Researcher: The target is a pentatricopeptide repeat-containing protein from Sesamum: MRELGLMRDLLSYNHVLGLYASDGRYKDAVATFDEMLKSLIKPDDSTFKSLGIILLKCGVPKNAIEKLELIRKEDTERGLQAWTSTLSSVIDMDDDVTDDDV

The starting nanobody, numbered sequentially along its chain, is: QVQLVESGGGLVQAGGSLRLSCAASGSTSSILNMGWYRQAPGKQRDFLAVIIFDDLKIYADSVKGRFTISRDNAKNTAYLQMNSLKVEDTAVYYCAALLPSDSLPKYWGQGTQVTVSS

Computed backbone of the complex, before any changes:
């Protein structure tokens, strides 16, 4: 039986993230990354390369992305928070008209 | 949980400046970031700027150099200083907040109208 989240490992998540980034499916990419984190799959440099491409295409300057990566290299938890906050800020995951705070 | 109220919008001539405020209330001690967005009629909502933690500021290319985001953590308030305004900056401006306990959803304000006349 097929379900969302069939991906079980880092290579599969990175592959799907790369495809979503190249196809301009940024909401799907962020949802995939969130699933990866909730599944306790530890992201690697390839993961953040794909996320960086998404941010560039969404109009975030390269120097801001480099800063996000420097933060991650110094402090993994703080870097992850900065990356997820930036992605959430730039990519609209909400419905078209209403908040989602239920 | 968190309520956001924008203020500071209005009518301004091209070349002018406005400062928007977004005051957060409620369960605000854990707000991770505050950001600014705008939506012009018939268009999708655009990201403008976000301030994460105390001091990490990220701007969209379209407003870099003209807009400045800041926050006052004691007041749980974010600001957007908008300089060198252009007619194409006319939009409803929204603020948003993200708490660390929420994965992706944001809390949104009601919006404030900014109209730039030539």
């Amino acid at each position: 039986m097929r379900e969302l989240g069939l991906m079980r490992d880092l290579l599969s998540y990175n592959h799907v993230l790369g495809l979503y980034a190249s196809d301009g499916r940024y909401k799907d990419a962020v949802a995939t990354f969130d699933e990866m984190l909730k599944s306790l799959i530890k992201p690697d440099d390839s993961t953040f390369k794909s996320l960086g491409i998404i941010l560039l295409k969404c109009g975030v300057p390269k120097n801001a992305i480099e800063k996000l990566e420097l933060i991650r290299k110094e402090d993994t938890e703080r870097g992850l928070q900065a990356w997820t906050s930036t992605l959430s800020s730039v990519i609209d995951m909400d419905d078209d008209v209403t908040d989602d705070d239920v | 949980q968190v309520q956001l109220v924008e203020s500071g919008g209005g009518l301004v001539q091209a070349g002018g400046s406005l400062r928007l405020s977004c005051a957060a209330s409620g369960s605000t001690s854990s707000i991770l970031n505050m950001g600014w967005y705008r939506q012009a009629p018939g268009k999708q909502r655009d990201f403008l700027a976000v301030i994460i933690f105390d001091d990490l500021k990220i701007y969209a290319d379209s407003v870099k150099g003209r807009f400045t985001i800041s926050r006052d953590n004691a007041k749980n308030t974010a600001y957007l200083q908008m300089n060198s305004l252009k007619v194409e900056d006319t939009a409803v401006y929204y603020c948003a907040a993200l708490l660390p306990s929420d994965s992706l959803p944001k809390y949104w304000g009601q919006g404030t109208q900014v109209t730039v006349s030539s």

Modeller: Every structure and binding effect discussed here is a computed prediction, not a measurement.

Researcher: Would a mutant with P105T and K106Y in CDR3 be expected to outcompete the starting nanobody?

Modeller: No, it would plausibly lose. Y106 trades lysine's hydrogen bond to the target's S88 backbone for packing there and a bond to the S89 backbone. Position 105 makes no lasting contact either way. Binder D61 also loses its backbone bond to target G59, but neither mutation can be blamed individually.

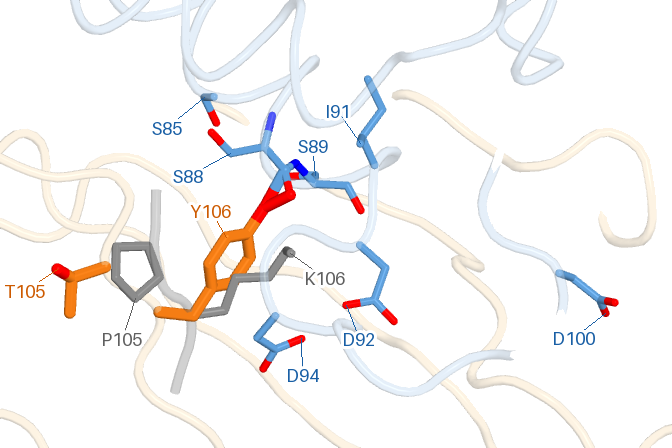
K106Y and P105T near target S88 and S89, with old side chains gray, new ones orange and target residues blue. Only one of the repeated predictions is pictured each time, with dashes for its possible hydrogen bonds; the text counts only contacts that most of the models share.

Researcher: Is predicted binding impaired by Y107S, also in CDR3?

Modeller: Yes, severely, and the mutant has no reliable docking arrangement. Y107 has no persistent target contact, so the interface offers no explanation. Its ring might support the loop's shape.

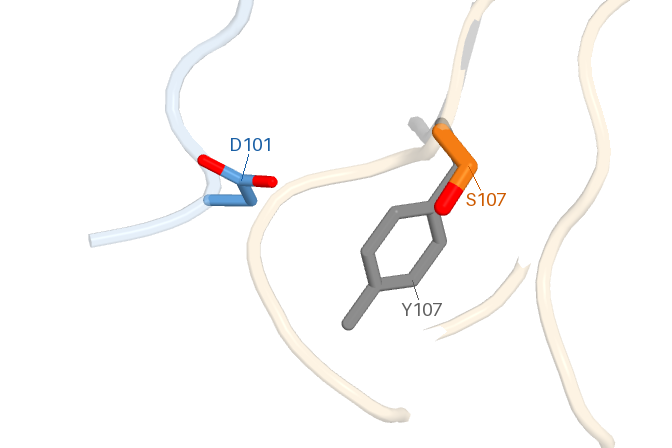
Y107S overlaid on the starting pose, with target D101.

Researcher: If L56V in CDR2 and Y107K were the only differences, would modelled binding stay the same?

Modeller: No, it would decrease. The shorter V56 still rests against target K67 and I71, and K107, like the tyrosine, makes no stable contact. Binder D54 gains a salt bridge to target R78, while binder R45 loses one to target D92 and binder I52 leaves target S85. Either mutation could be responsible.

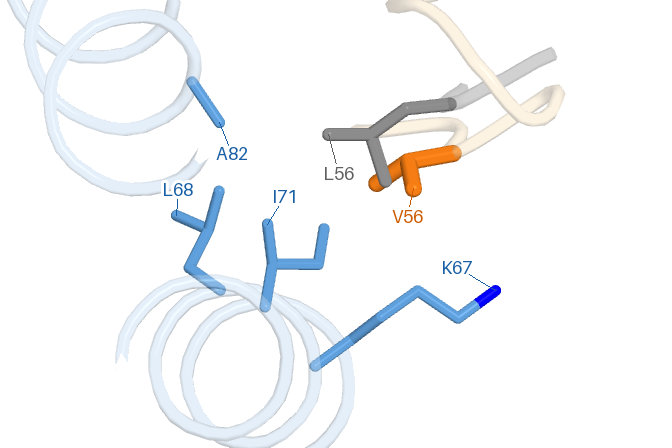
L56V beside target K67, L68 and I71.

Researcher: How does N33Y in CDR1 compare with the current lead, still the starting design, in predicted affinity?

Modeller: It falls far short, with no dependable pose. N33 hydrogen-bonds to target S85, and a much larger ring may be hard to accommodate against that helix.

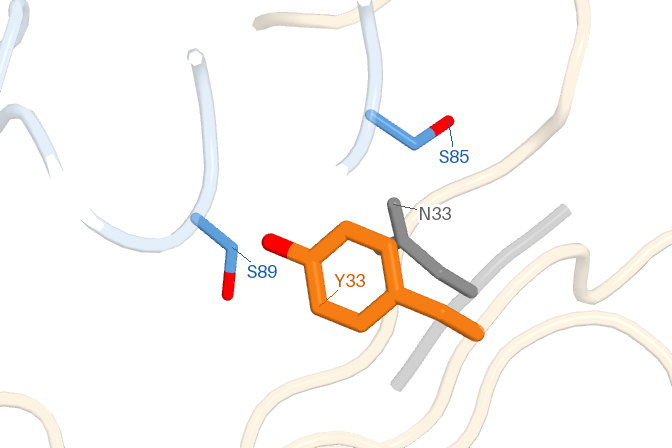
N33Y with target S85 and S89.

Researcher: Is the target predicted to be bound less tightly after L98Y and P105L in CDR3?

Modeller: No, about equally tightly. Y98 packs against target S85 and S88, which leucine only grazes. L105 brushes target D94, and binder L104 settles against target D34. The added contact brings no clear benefit, so the lead stays.

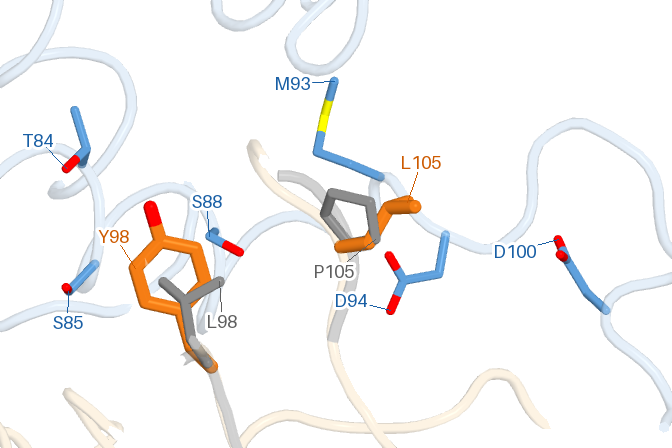
L98Y and P105L with target S85, S88 and D94.

Researcher: Would N33Y combined with P105N outcompete the current lead in the predictions?

Modeller: No, it would probably lose. Here Y33 does find a place against target S85 and S89, replacing asparagine's hydrogen bond with packing. N105 has no regular partner, and binder D61 loses its bond to target G59. Both mutants carrying Y33 fare poorly, suggesting that the ring suits this spot badly.

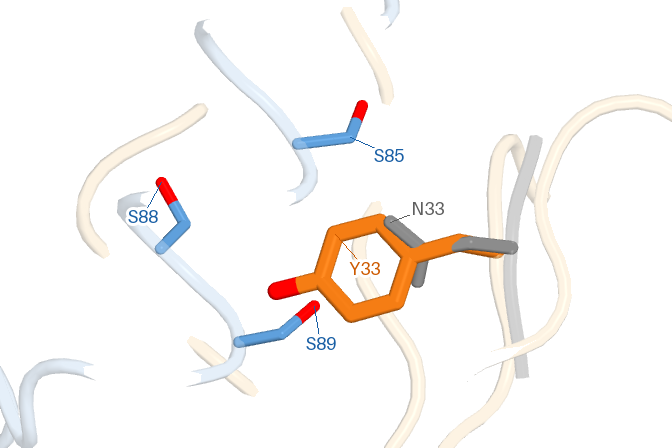
N33Y beside target S85, S88 and S89.

Researcher: Do Y59F in CDR2 and P105D impair computed binding?

Modeller: No, it's preserved. F59 skims target G59 and P61 much as tyrosine does, so the hydroxyl seems dispensable. D105 finds no consistent partner, although binder L104 again meets target D34. The lead is unchanged.

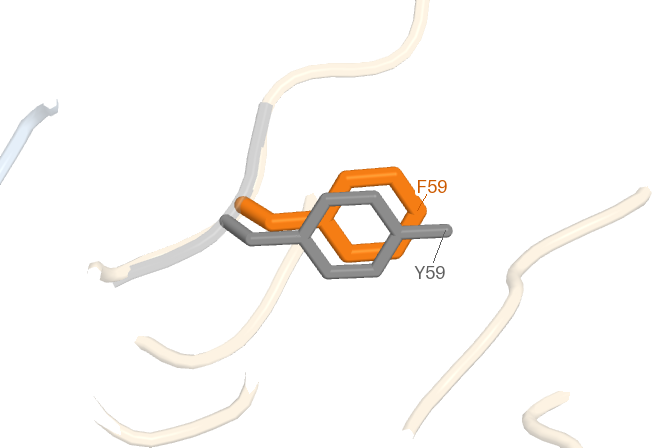
Y59F, with no target residue near enough to be drawn.

Researcher: With only I58L and Y59V changed in CDR2, would predicted binding remain the same?

Modeller: No, it would drop. I58 fits among target V60, A64, L68 and T86, whereas leucine keeps only A64 and T86. V59 just grazes target P61, and binder D61 loses its bond to target G59. Isoleucine's branching, closer to the backbone, may fit this largely hydrophobic patch better, though the lost ring could also matter.

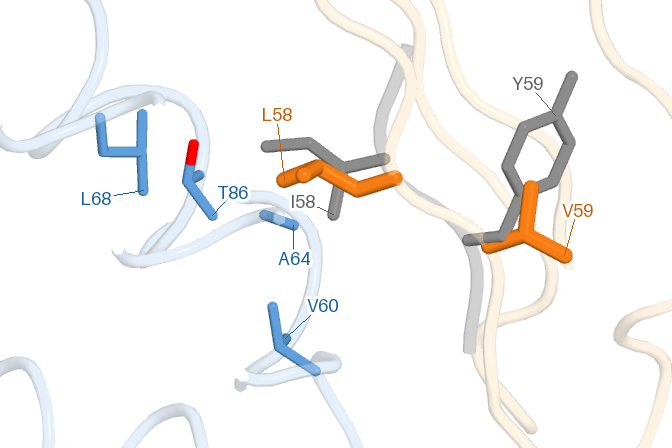
I58L and Y59V with target V60, A64, L68 and T86.

Researcher: How does the mutant with I52R and L56H in CDR2 compare in expected affinity?

Modeller: It trails the lead by a wide margin and yields no trustworthy pose. I52 normally lies against target S85 and T86, and L56 against target K67 and I71. Both become more polar, and arginine brings positive charge toward a surface already carrying K67 and R78. Either change might disrupt the packing.

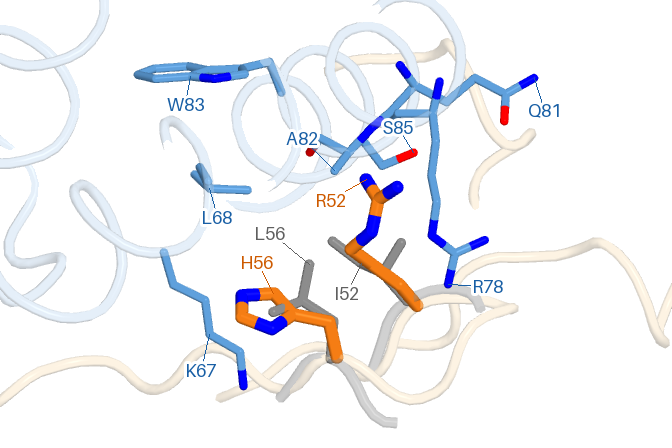
I52R and L56H overlaid on the lead's pose, near target K67, R78, A82 and S85.

Researcher: Will K57T in CDR2 loosen the modelled hold on the target?

Modeller: No, it stays about as tight. K57 has no sustained contact and threonine only brushes target K67, so this side chain appears to contribute little. The lead keeps its lysine.

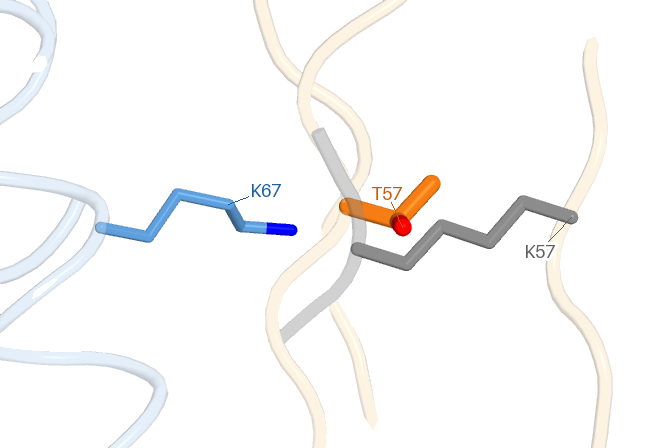
K57T beside target K67.

Researcher: Would I58L with Y59G be predicted to beat the current lead?

Modeller: No, it would likely lose. L58 again gives up target V60 and L68, while binder G59 keeps the tyrosine's faint contacts. The repeated loss points toward position 58, but both L58 mutants also remove the neighboring ring, so the cause remains uncertain.

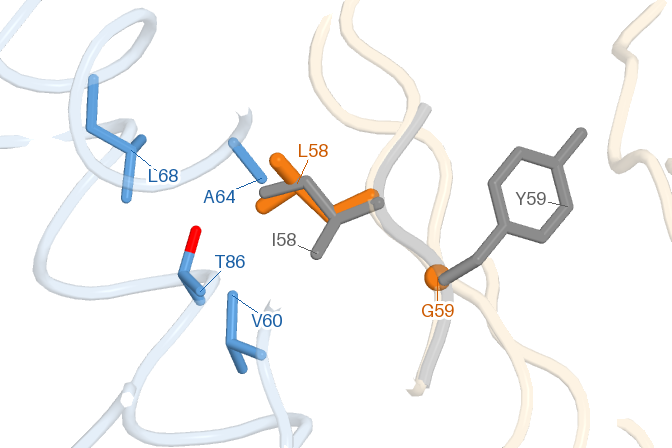
I58L and Y59G with target V60, A64, L68 and T86.

Researcher: Is predicted binding harmed by L104N and P105T in CDR3?

Modeller: Not at all; it's enhanced, and this becomes the current lead. The contacts don't explain why: N104 grazes target S88 as leucine does, T105 has no firm partner, and binder R45 loses its salt bridge to target D92. Polar side chains and the removal of proline's constraint may suit a loop near the target's aspartate-rich tail, but the credit belongs to the pair.

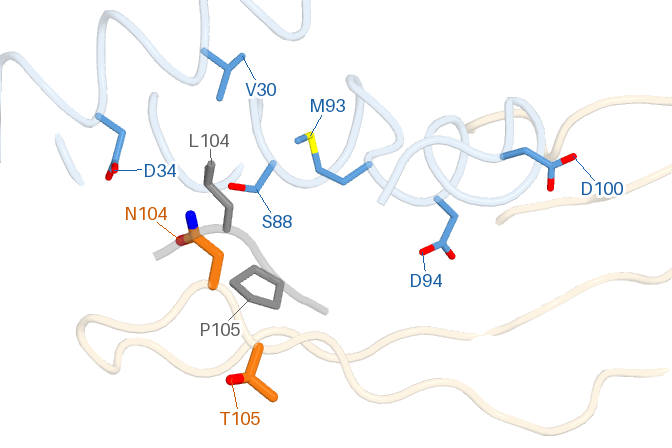
L104N and P105T with target D34, S88 and D94.

Researcher: If D55M and L56D in CDR2 were the only differences from this lead, would computed binding hold steady?

Modeller: No, it would fall sharply, and no convincing pose emerges. Methionine removes a negative charge lying close to target R78. Aspartate puts one where leucine packs against target K67 and I71. Burying a carboxylate beside I71 is plausibly costly, although the two effects can't be separated.

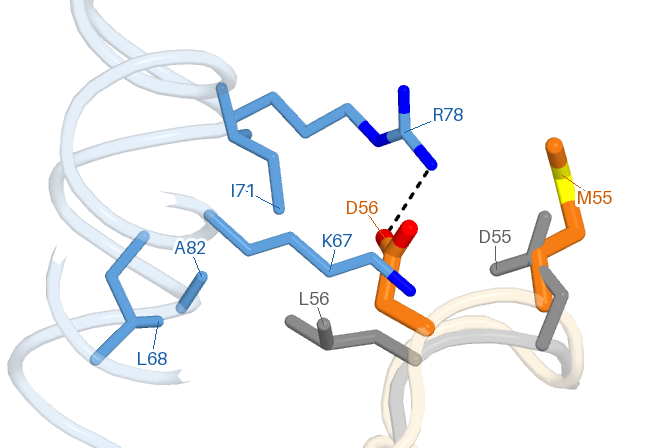
L56D and D55M overlaid on the lead's pose, with target K67, I71 and R78.

Researcher: How does L56I, together with P100S in CDR3, compare in predicted affinity?

Modeller: It outperforms the current lead and replaces it. I56 keeps target I71 but stops packing on K67, which now hydrogen-bonds to the backbone of binder K57. Binder I52 takes over target A82 from binder F53, and the bridge from binder R45 to target D92 returns. Neither P100 nor S100 holds a target contact. CDR2 may be better seated, though serine could be helping indirectly.

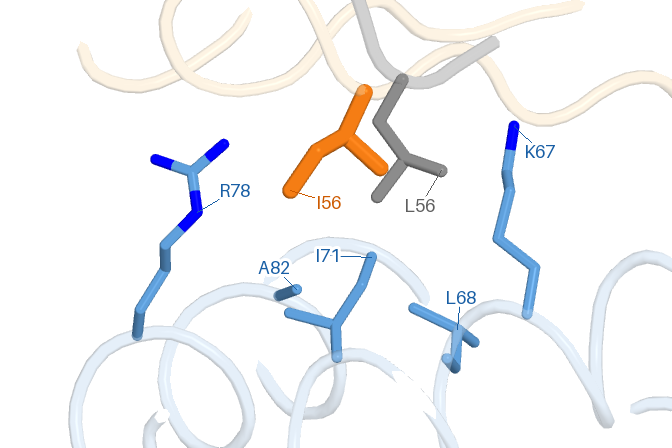
L56I with target K67, I71 and A82.

Researcher: Is the target expected to be bound less tightly after L98Y alone?

Modeller: Yes, much less tightly. Leucine packs on target S88 in this lead. Tyrosine packs on both S88 and S89 and hydrogen-bonds to their backbones, but the pose shifts. Framework residues Y37 and F47 lose their packing on target S89, and binder R45 loses target D92. The ring seems to gain its contacts at the framework's expense. It was tolerated alongside P105L in the starting design, so its effect apparently depends on its surroundings.

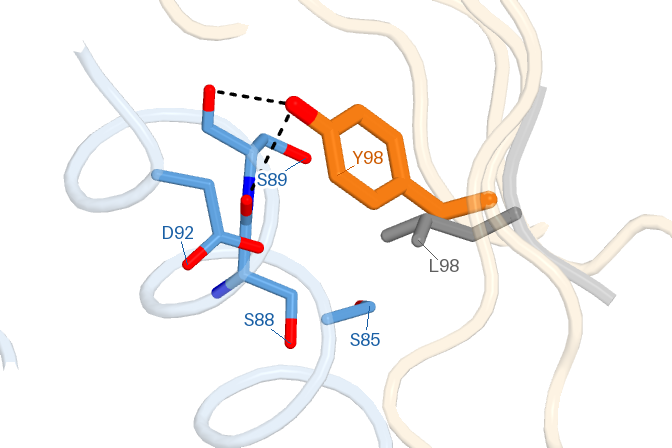
L98Y with target S88, S89 and D92.

Researcher: Would I52R with L98F plausibly outcompete the current lead?

Modeller: No, it is predicted to lose heavily, with no well-defined pose. Arginine replaces compact packing on target A82 and S85 with a long charged chain, while phenylalanine adds bulk where leucine meets target S88. Both R52 mutants lose their pose, which makes arginine suspect, but each carries another change.

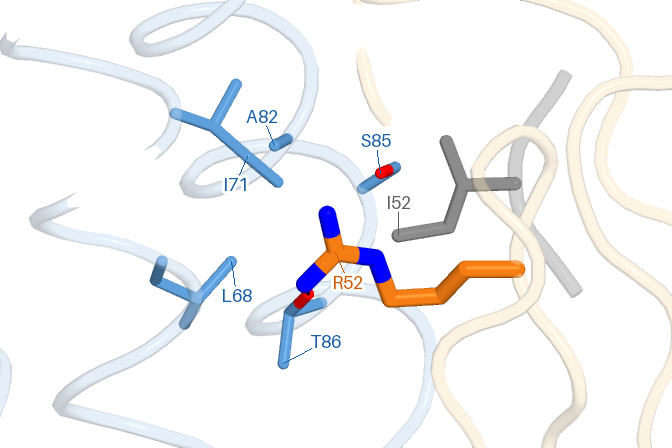
I52R with target A82, S85 and T86.

Researcher: Is modelled binding impaired by I52L and Y59H?

Modeller: Yes, it is. L52 keeps target A82 but loses S85, and H59 only skims target P61. Binder K57 loses its backbone bond to target K67, and the salt bridge to target R78 passes from binder D55 to D54. CDR2 may be sensitive to side-chain shape, though either mutation could cause this rearrangement.

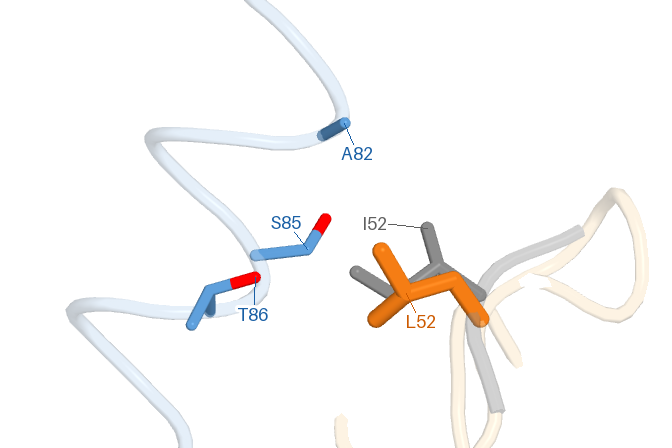
I52L beside target A82, S85 and T86.

Researcher: If N33A were the only difference, would predicted binding remain the same?

Modeller: No, it would increase, making this the current lead. Alanine gives up asparagine's hydrogen bonds to target S85 and S89 and only grazes S85. Binder L98 now packs on S85, and binder T105 hydrogen-bonds to target D95, although binder R45 loses target D92 and binder K106 stops packing on target S89. Given the tyrosine results, room at position 33 seems more valuable than those hydrogen bonds.

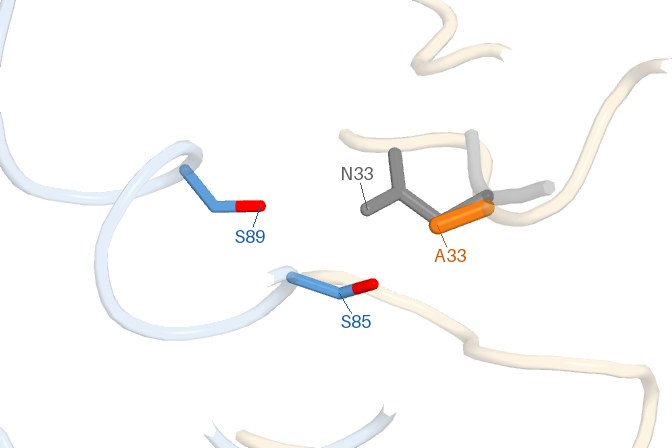
N33A with target S85 and S89.

Researcher: How does a mutant with N104L and T105R compare in computed affinity?

Modeller: It matches the current lead closely and is not carried forward. L104 exchanges a hydrogen bond to target S88 for packing on target D34. R105 loses threonine's bond to target D95 and packing on D96, and finds no lasting partner. Binder K106 loses its salt bridge to target D92, but binder D102 no longer sits near the like-charged target D95. The gains and losses may offset each other.

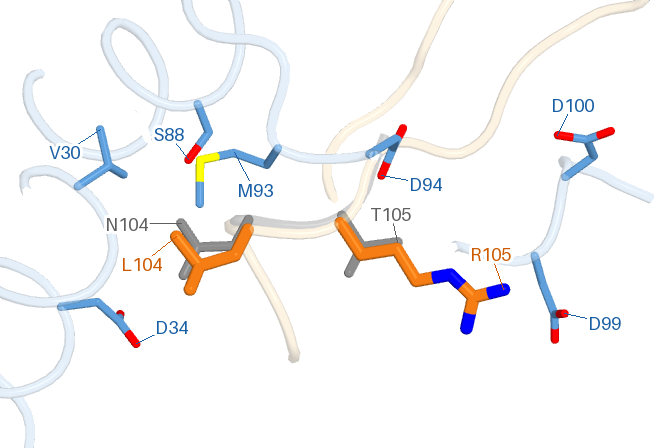
N104L and T105R with target D34, S88 and D94.

Researcher: Which design comes out best overall?

Modeller: The one carrying N33A, L56I, P100S, L104N and P105T. It is predicted to bind far better than the start, with a confidently modelled interface: QVQLVESGGGLVQAGGSLRLSCAASGSTSSILAMGWYRQAPGKQRDFLAVIIFDDIKIYADSVKGRFTISRDNAKNTAYLQMNSLKVEDTAVYYCAALLSSDSNTKYWGQGTQVTVSS

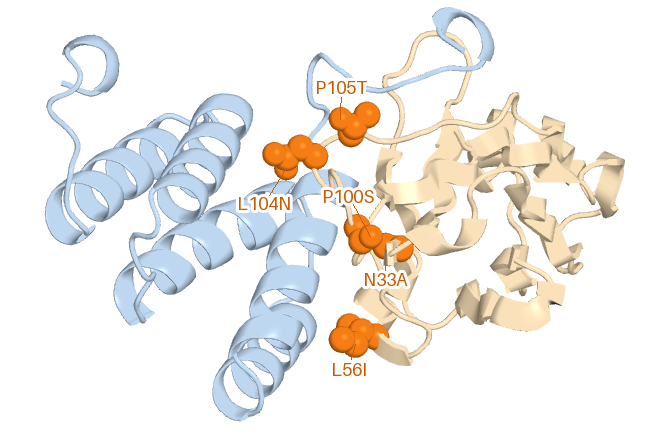
The final complex, with the target pale blue, the binder pale orange and side chains differing from the start shown as orange spheres.

Researcher: What does this target want from a binder?

Modeller: The predictions favor close packing against the target helix bearing S85, S88 and S89. Framework Y37 and F47, with V50 in CDR2, hold target S89, while binder L98 covers target S85 and S88. Position 33 does best small.

In CDR2 they favor branched hydrophobic side chains: I52 against target A82 and S85, I56 against target I71, and I58 against target A64, L68 and T86. Alongside these, binder F53 rests on target R78 and Q81, and binder D55 pairs with R78's charge.

CDR3 meets the acidic tail with polar and positive groups. In the final model, binder K106 forms salt bridges with target D92 and D96, while binder Y107 and W108 pack on target V97 and T98. N104 and T105 add hydrogen bonds, although those positions tolerate alternatives.

The predictions argue against tyrosine at 33, a ring at 98 in the improved designs, and replacing Y107. With less certainty, since these changes came in pairs, they also disfavor charge at 52 or 56, leucine at 52 or 58, and tyrosine at 106.